# Edits to a minibinder against a mycothiol-dependent maleylpyruvate isomerase domain protein

The target is a mycothiol-dependent maleylpyruvate isomerase metal-binding domain-containing protein from Actinomycetes.

Target sequence: MNVDQQRQDYVAALDWVSGLIAATRPDQLGLPTPCVEFDVRALIGHLIGTALRGRGTVTRAYLRGTPHVVTDVADAELAPTFSGLAAEIARAATDLRSDELVTAAWGECSAYDALRGFTVETVTHGWDLAVATGQDPTVLDAVAARLLASSTELVPTRLRGVMYDDAAPTASSSATERLAYALGHQRVRGE

Starting binder sequence: MLDEEILEKIIKELKKYRNKLDAEEFKEKAREKVFEAFKDYDDKEEVEKIFKDIVYLLYFIPKR

All structures and effects described here come from computation, not from experiment.

## D to W at position 53

This edit is predicted to leave the binder about as potent as the starting design, which remains the parent sequence. In the binder's third helix, tryptophan keeps the contact with target P156 and reaches L154. Backbone hydrogen bonds from binder L57 and I61 to target Y164 disappear, perhaps offsetting that gain.

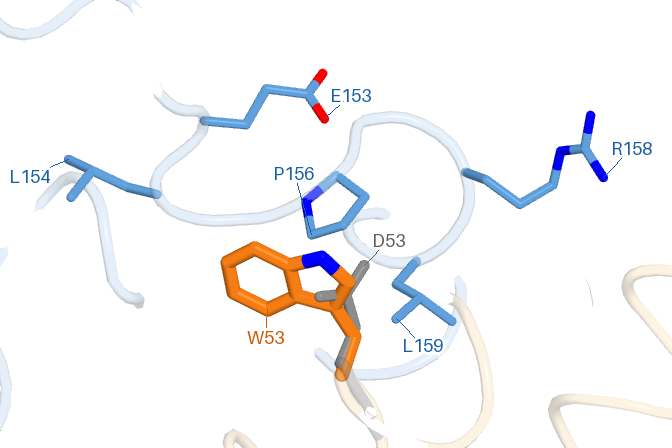
D to W at position 53 near target L154 and P156, with the old side chain gray, the new one orange and target residues blue. Throughout, dashed lines are the polar contacts of just the one model drawn; a bond that most other predictions lack is treated as absent in the text.

## F to W at position 60

With tryptophan at position 60, predicted binding worsens. This third-helix residue keeps its backbone hydrogen bonds to target H46 and H125, still lies against R53, A105, W106 and E121, and adds T50 and F118. The larger ring may crowd the site despite touching more of it.

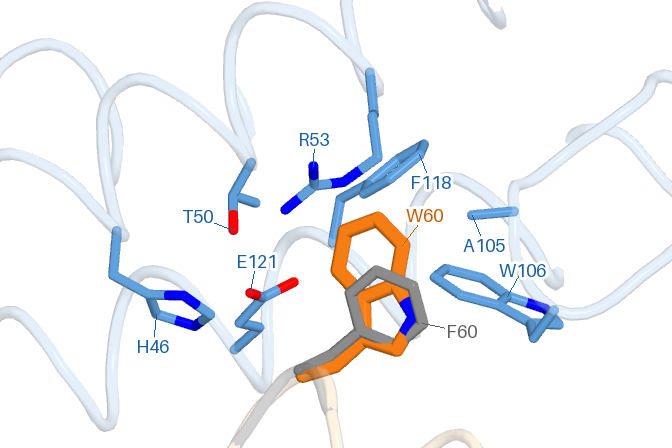
F to W at position 60 among target T50, R53, W106, F118 and E121.

## R to Q at position 18

Against the parent sequence, the Q18 mutant loses on predicted affinity. Arginine in the first helix forms a salt bridge with target E37 and rests on H68. Shorter, neutral glutamine hardly reaches either, which probably explains the loss.

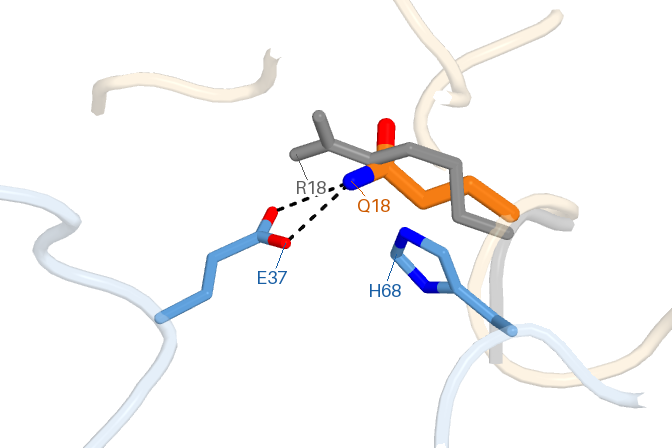
R to Q at position 18 beside target E37 and H68.

## E to K at position 24

Lysine at position 24 is predicted to make the binder less potent. From the second helix, it retains glutamate's hydrogen bond to target Y62 but gives up contact with target R64 and a bond to the G65 backbone. Positive charge may be unwelcome near that arginine.

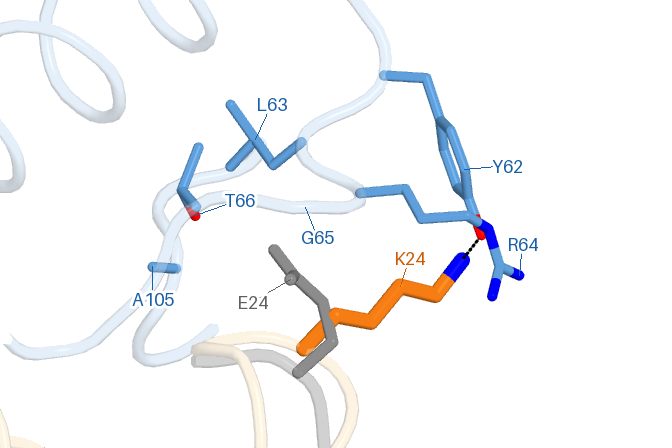
E to K at position 24 near target Y62, R64 and G65.

## E to L at position 24

Modelled binding holds steady with leucine at position 24, and the parent sequence stays. Leucine trades glutamate's hydrogen bonds for nonpolar contact with target Y62 and L63. The acid thus seems dispensable, supporting the idea that lysine suffers from its charge.

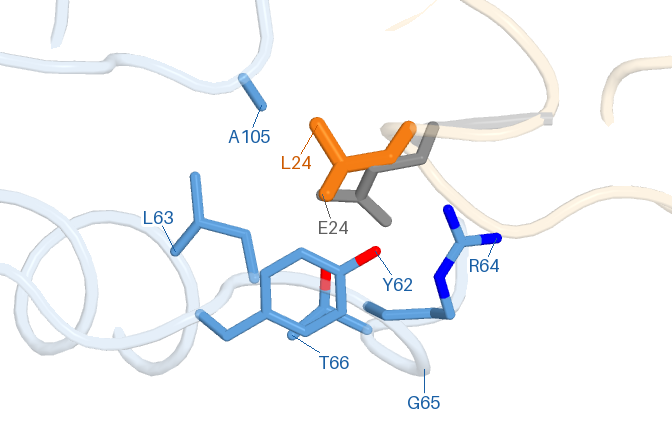
E to L at position 24 near target Y62 and L63.

## K to Y at position 52

The Y52 mutant ties with the parent sequence on predicted affinity and is not kept. The third-helix lysine only grazes target W106 and E108, whereas tyrosine settles against W106. Lost bonds between the binder's backbone and target Y164 may cancel the benefit.

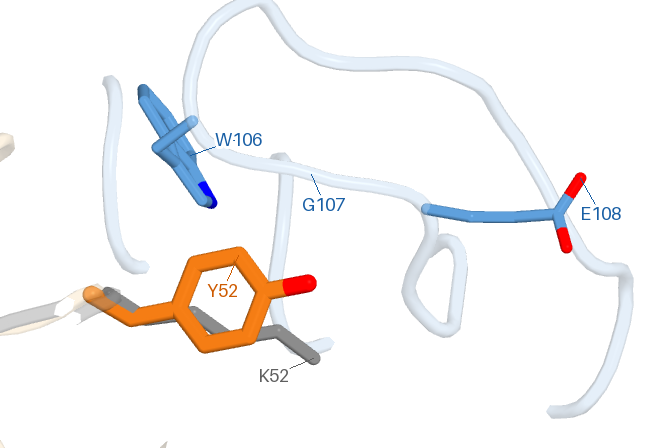
K to Y at position 52 beside target W106, G107 and E108.

## K to R at position 63

Arginine at position 63 is expected to leave the binder about equally potent, so lysine stays. In the binder's tail, both pair with the backbone of target V36 and touch Y164, G184 and H185. Arginine's extra hydrogen bond to the target G184 backbone brings no evident advantage.

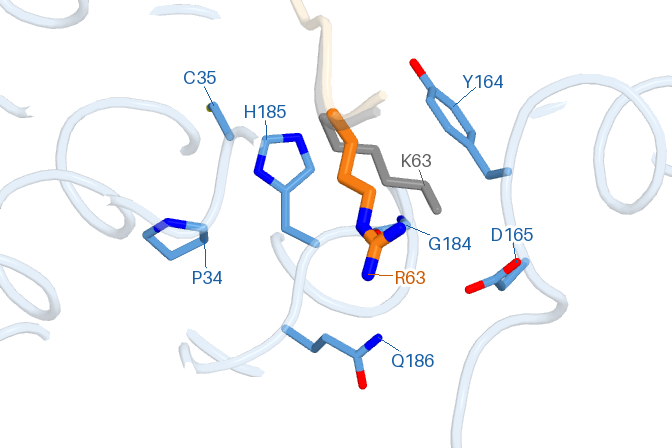
K to R at position 63 near target Y164, G184 and H185.

## L to H at position 57 and F to L at position 60

With H57 and L60 together, predicted binding improves, and this mutant becomes the parent sequence. In the third helix, histidine preserves leucine's packing against target V155, M163 and Y164 while adding side-chain hydrogen bonds to Y164 and the L154 backbone. Binder L60 keeps phenylalanine's partners with less bulk. Either edit could be responsible, since neither is tested alone.

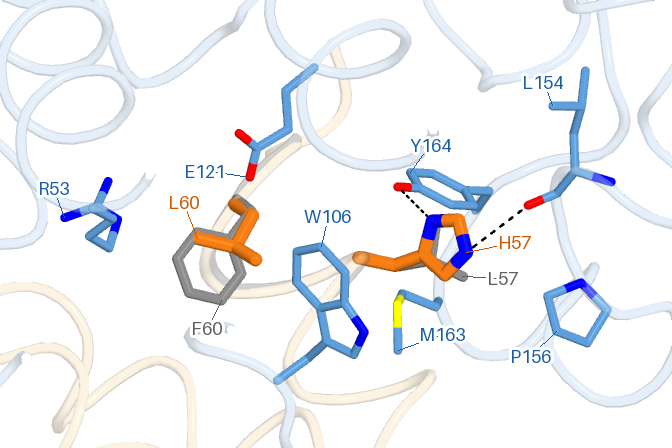
L to H at position 57 and F to L at position 60, with target R53, W106, L154 and Y164.

## E to Q at position 4 and E to Y at position 24

The mutant carrying Q4 and Y24 ties on computed affinity and is set aside. In the first helix, glutamine touches target V162 just as glutamate does. Tyrosine exchanges target L63 for Y62 and stays against target R64. Neither position appears to need a negative charge.

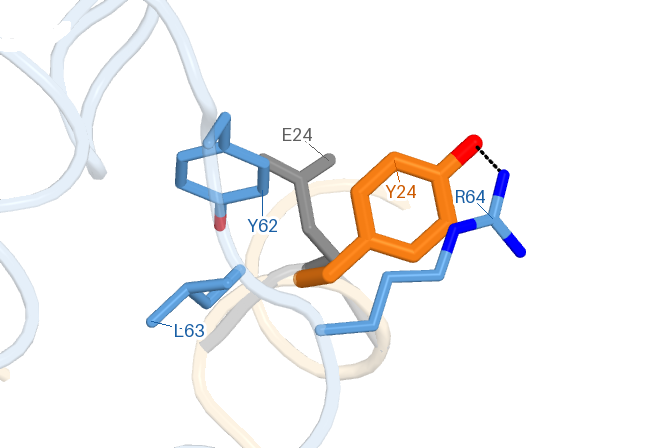
E to Y at position 24 beside target Y62, L63 and R64.

## V to M at position 55 and Y to S at position 59

These third-helix edits are predicted to render the binder far less potent. Methionine still meets target W106, but serine abandons tyrosine's packing and hydrogen bonds with target H68 and touches W106 instead. Binder A23 also loses its backbone pairing with target T66. Detachment from this target loop is a plausible cause, although methionine's bulk may contribute.

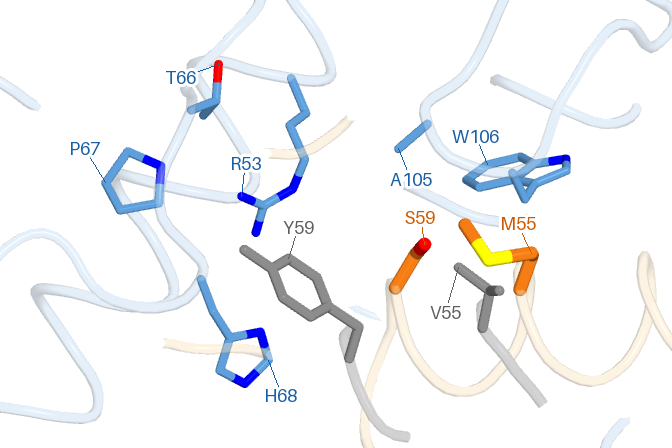
V to M at position 55 and Y to S at position 59, with target T66, H68 and W106.

## L to K at position 7 and K to E at position 27

With K7 and E27, computed binding worsens sharply. In the first helix, lysine replaces leucine's packing on target R158 with a bond to its backbone and contact with V162. In the second, position 27 barely reaches the target around A105 before or after. These contacts do not explain so large a loss or single out either edit.

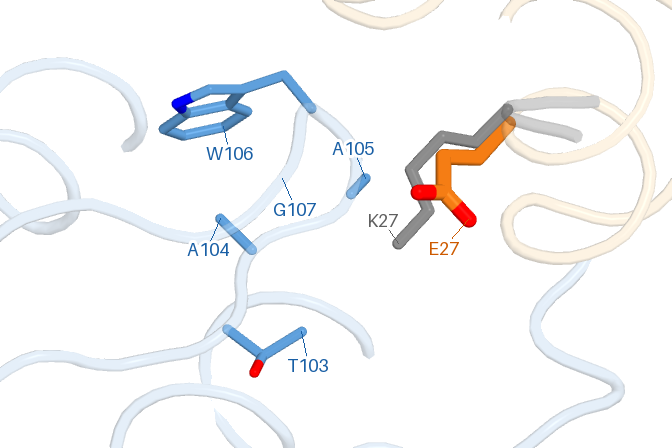
K to E at position 27 near target A105 and W106.

## F to R at position 51

Against the parent sequence, the R51 mutant wins on predicted affinity and is carried forward. Phenylalanine in the third helix only brushes target W106, whereas arginine hydrogen-bonds to its backbone. A long donor side chain probably suits that backbone better than a nonpolar ring does. Binder K27 and K52 also gain contacts with target W106 and G107, respectively.

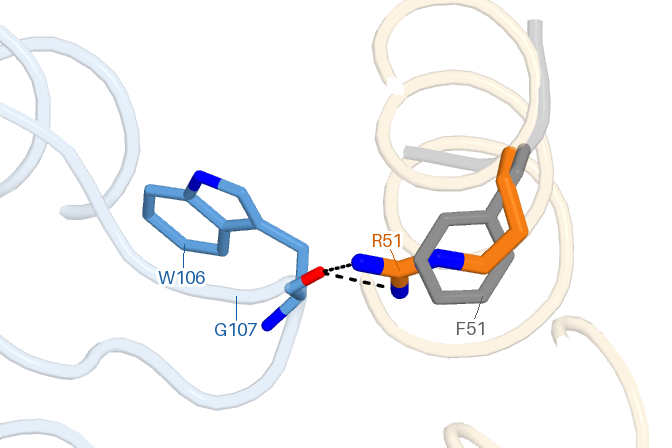
F to R at position 51 beside target W106 and G107.

## H to W at position 57

Tryptophan at position 57 is expected to make the binder far less potent. It extends the packing to target L154 and L183 but loses histidine's side-chain hydrogen bonds to L154 and Y164, although the binder's backbone now bonds to Y164. The site appears to prefer a compact polar ring.

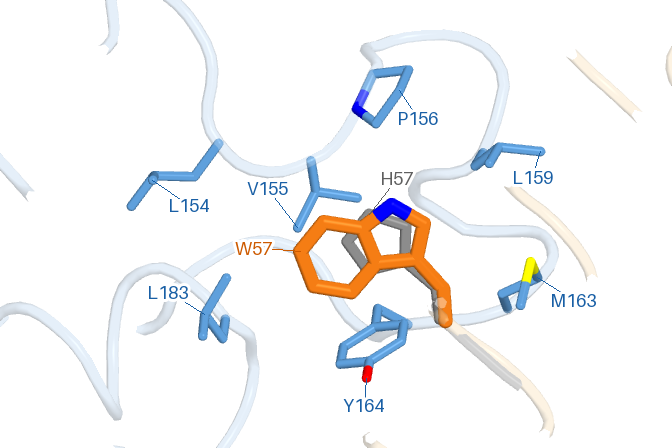
H to W at position 57 among target L154, M163, Y164 and L183.

## V to L at position 55

Predicted binding worsens greatly with leucine at position 55. Both side chains lie on target W106, but elsewhere binder L2, E4 and K27 lose contacts with target R158, V162 and W106, respectively. The longer side chain may shift how the binder sits, which could also apply to the earlier methionine.

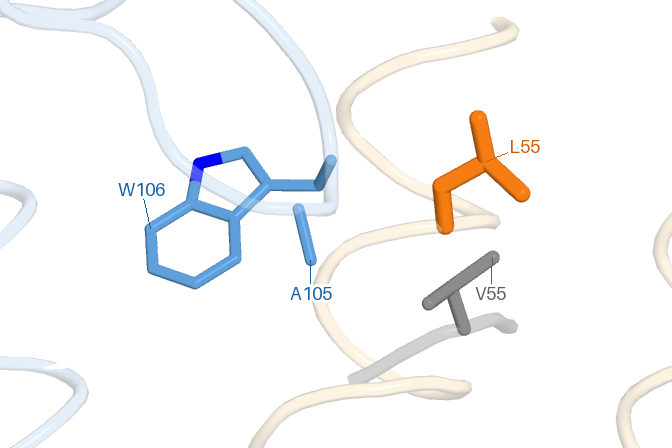
V to L at position 55 beside target A105 and W106.

## K to R at position 52 and L to F at position 60

The mutant with R52 and F60 loses to the parent sequence on modelled affinity. Arginine stays on target W106 but drops lysine's contact with G107 and its bond to the E108 backbone. Phenylalanine has the same partners as leucine. The result fits a preference for less bulk at position 60, but the changes at position 52 could also account for it.

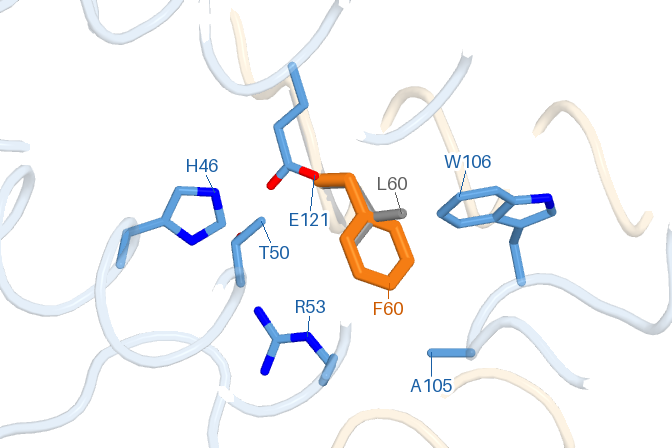
L to F at position 60 among target R53, A105, W106 and E121.

## P to E at position 62

Glutamate at position 62 is predicted to render the binder more potent, and it is retained. Just beyond the third helix, it keeps proline's contact with target F38, adds C35 and hydrogen-bonds to H68. These gains seem to outweigh the like charge of nearby target E37 and the loss of this position's backbone bond to H185.

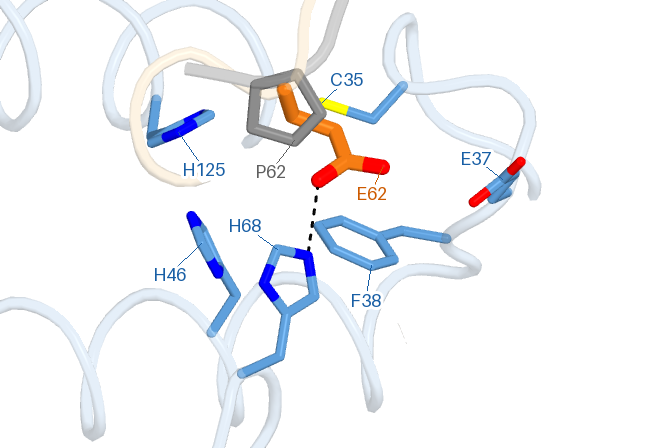
P to E at position 62 near target C35, E37, F38 and H68.

## The design with H57, L60, R51 and E62

The best design combines F to R at position 51, L to H at position 57, F to L at position 60 and P to E at position 62. It is predicted to bind far better than the starting design, and its interface is modelled with confidence.

Final binder sequence: MLDEEILEKIIKELKKYRNKLDAEEFKEKAREKVFEAFKDYDDKEEVEKIRKDIVYHLYLIEKR

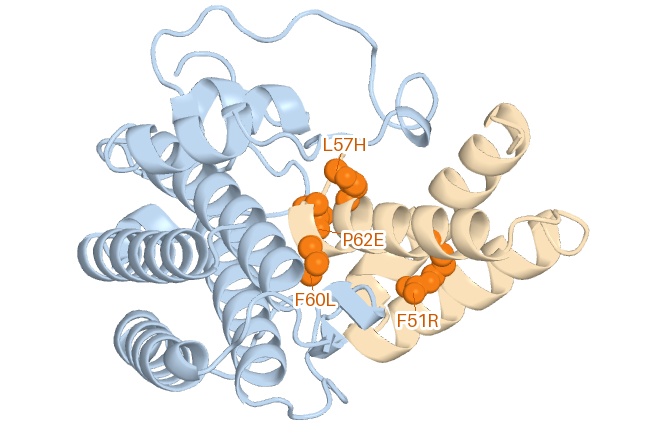
The final complex, with the target pale blue, the binder pale orange and the side chains that differ from the start as orange spheres.

The predictions favor an interface carried by the binder's third helix and tail, with well-placed hydrogen bonds: arginine at position 51 to the target W106 backbone, histidine at 57 to target L154 and Y164, and glutamate at 62 to target H68. They also favor compact valine at 55 against target W106 and, from the first helix, arginine at 18 paired with target E37. Tyrosine at 59 and leucine at 60 appear suitable, though the support comes from paired edits. Binder positions 4, 53 and 63 tolerate the replacements tried.

The predictions argue against extra bulk at positions 55, 57 and 60, lysine at 24, the combination of K7 and E27, and edits that release target H68. Reaching more target residues with a larger side chain is not enough to improve predicted binding.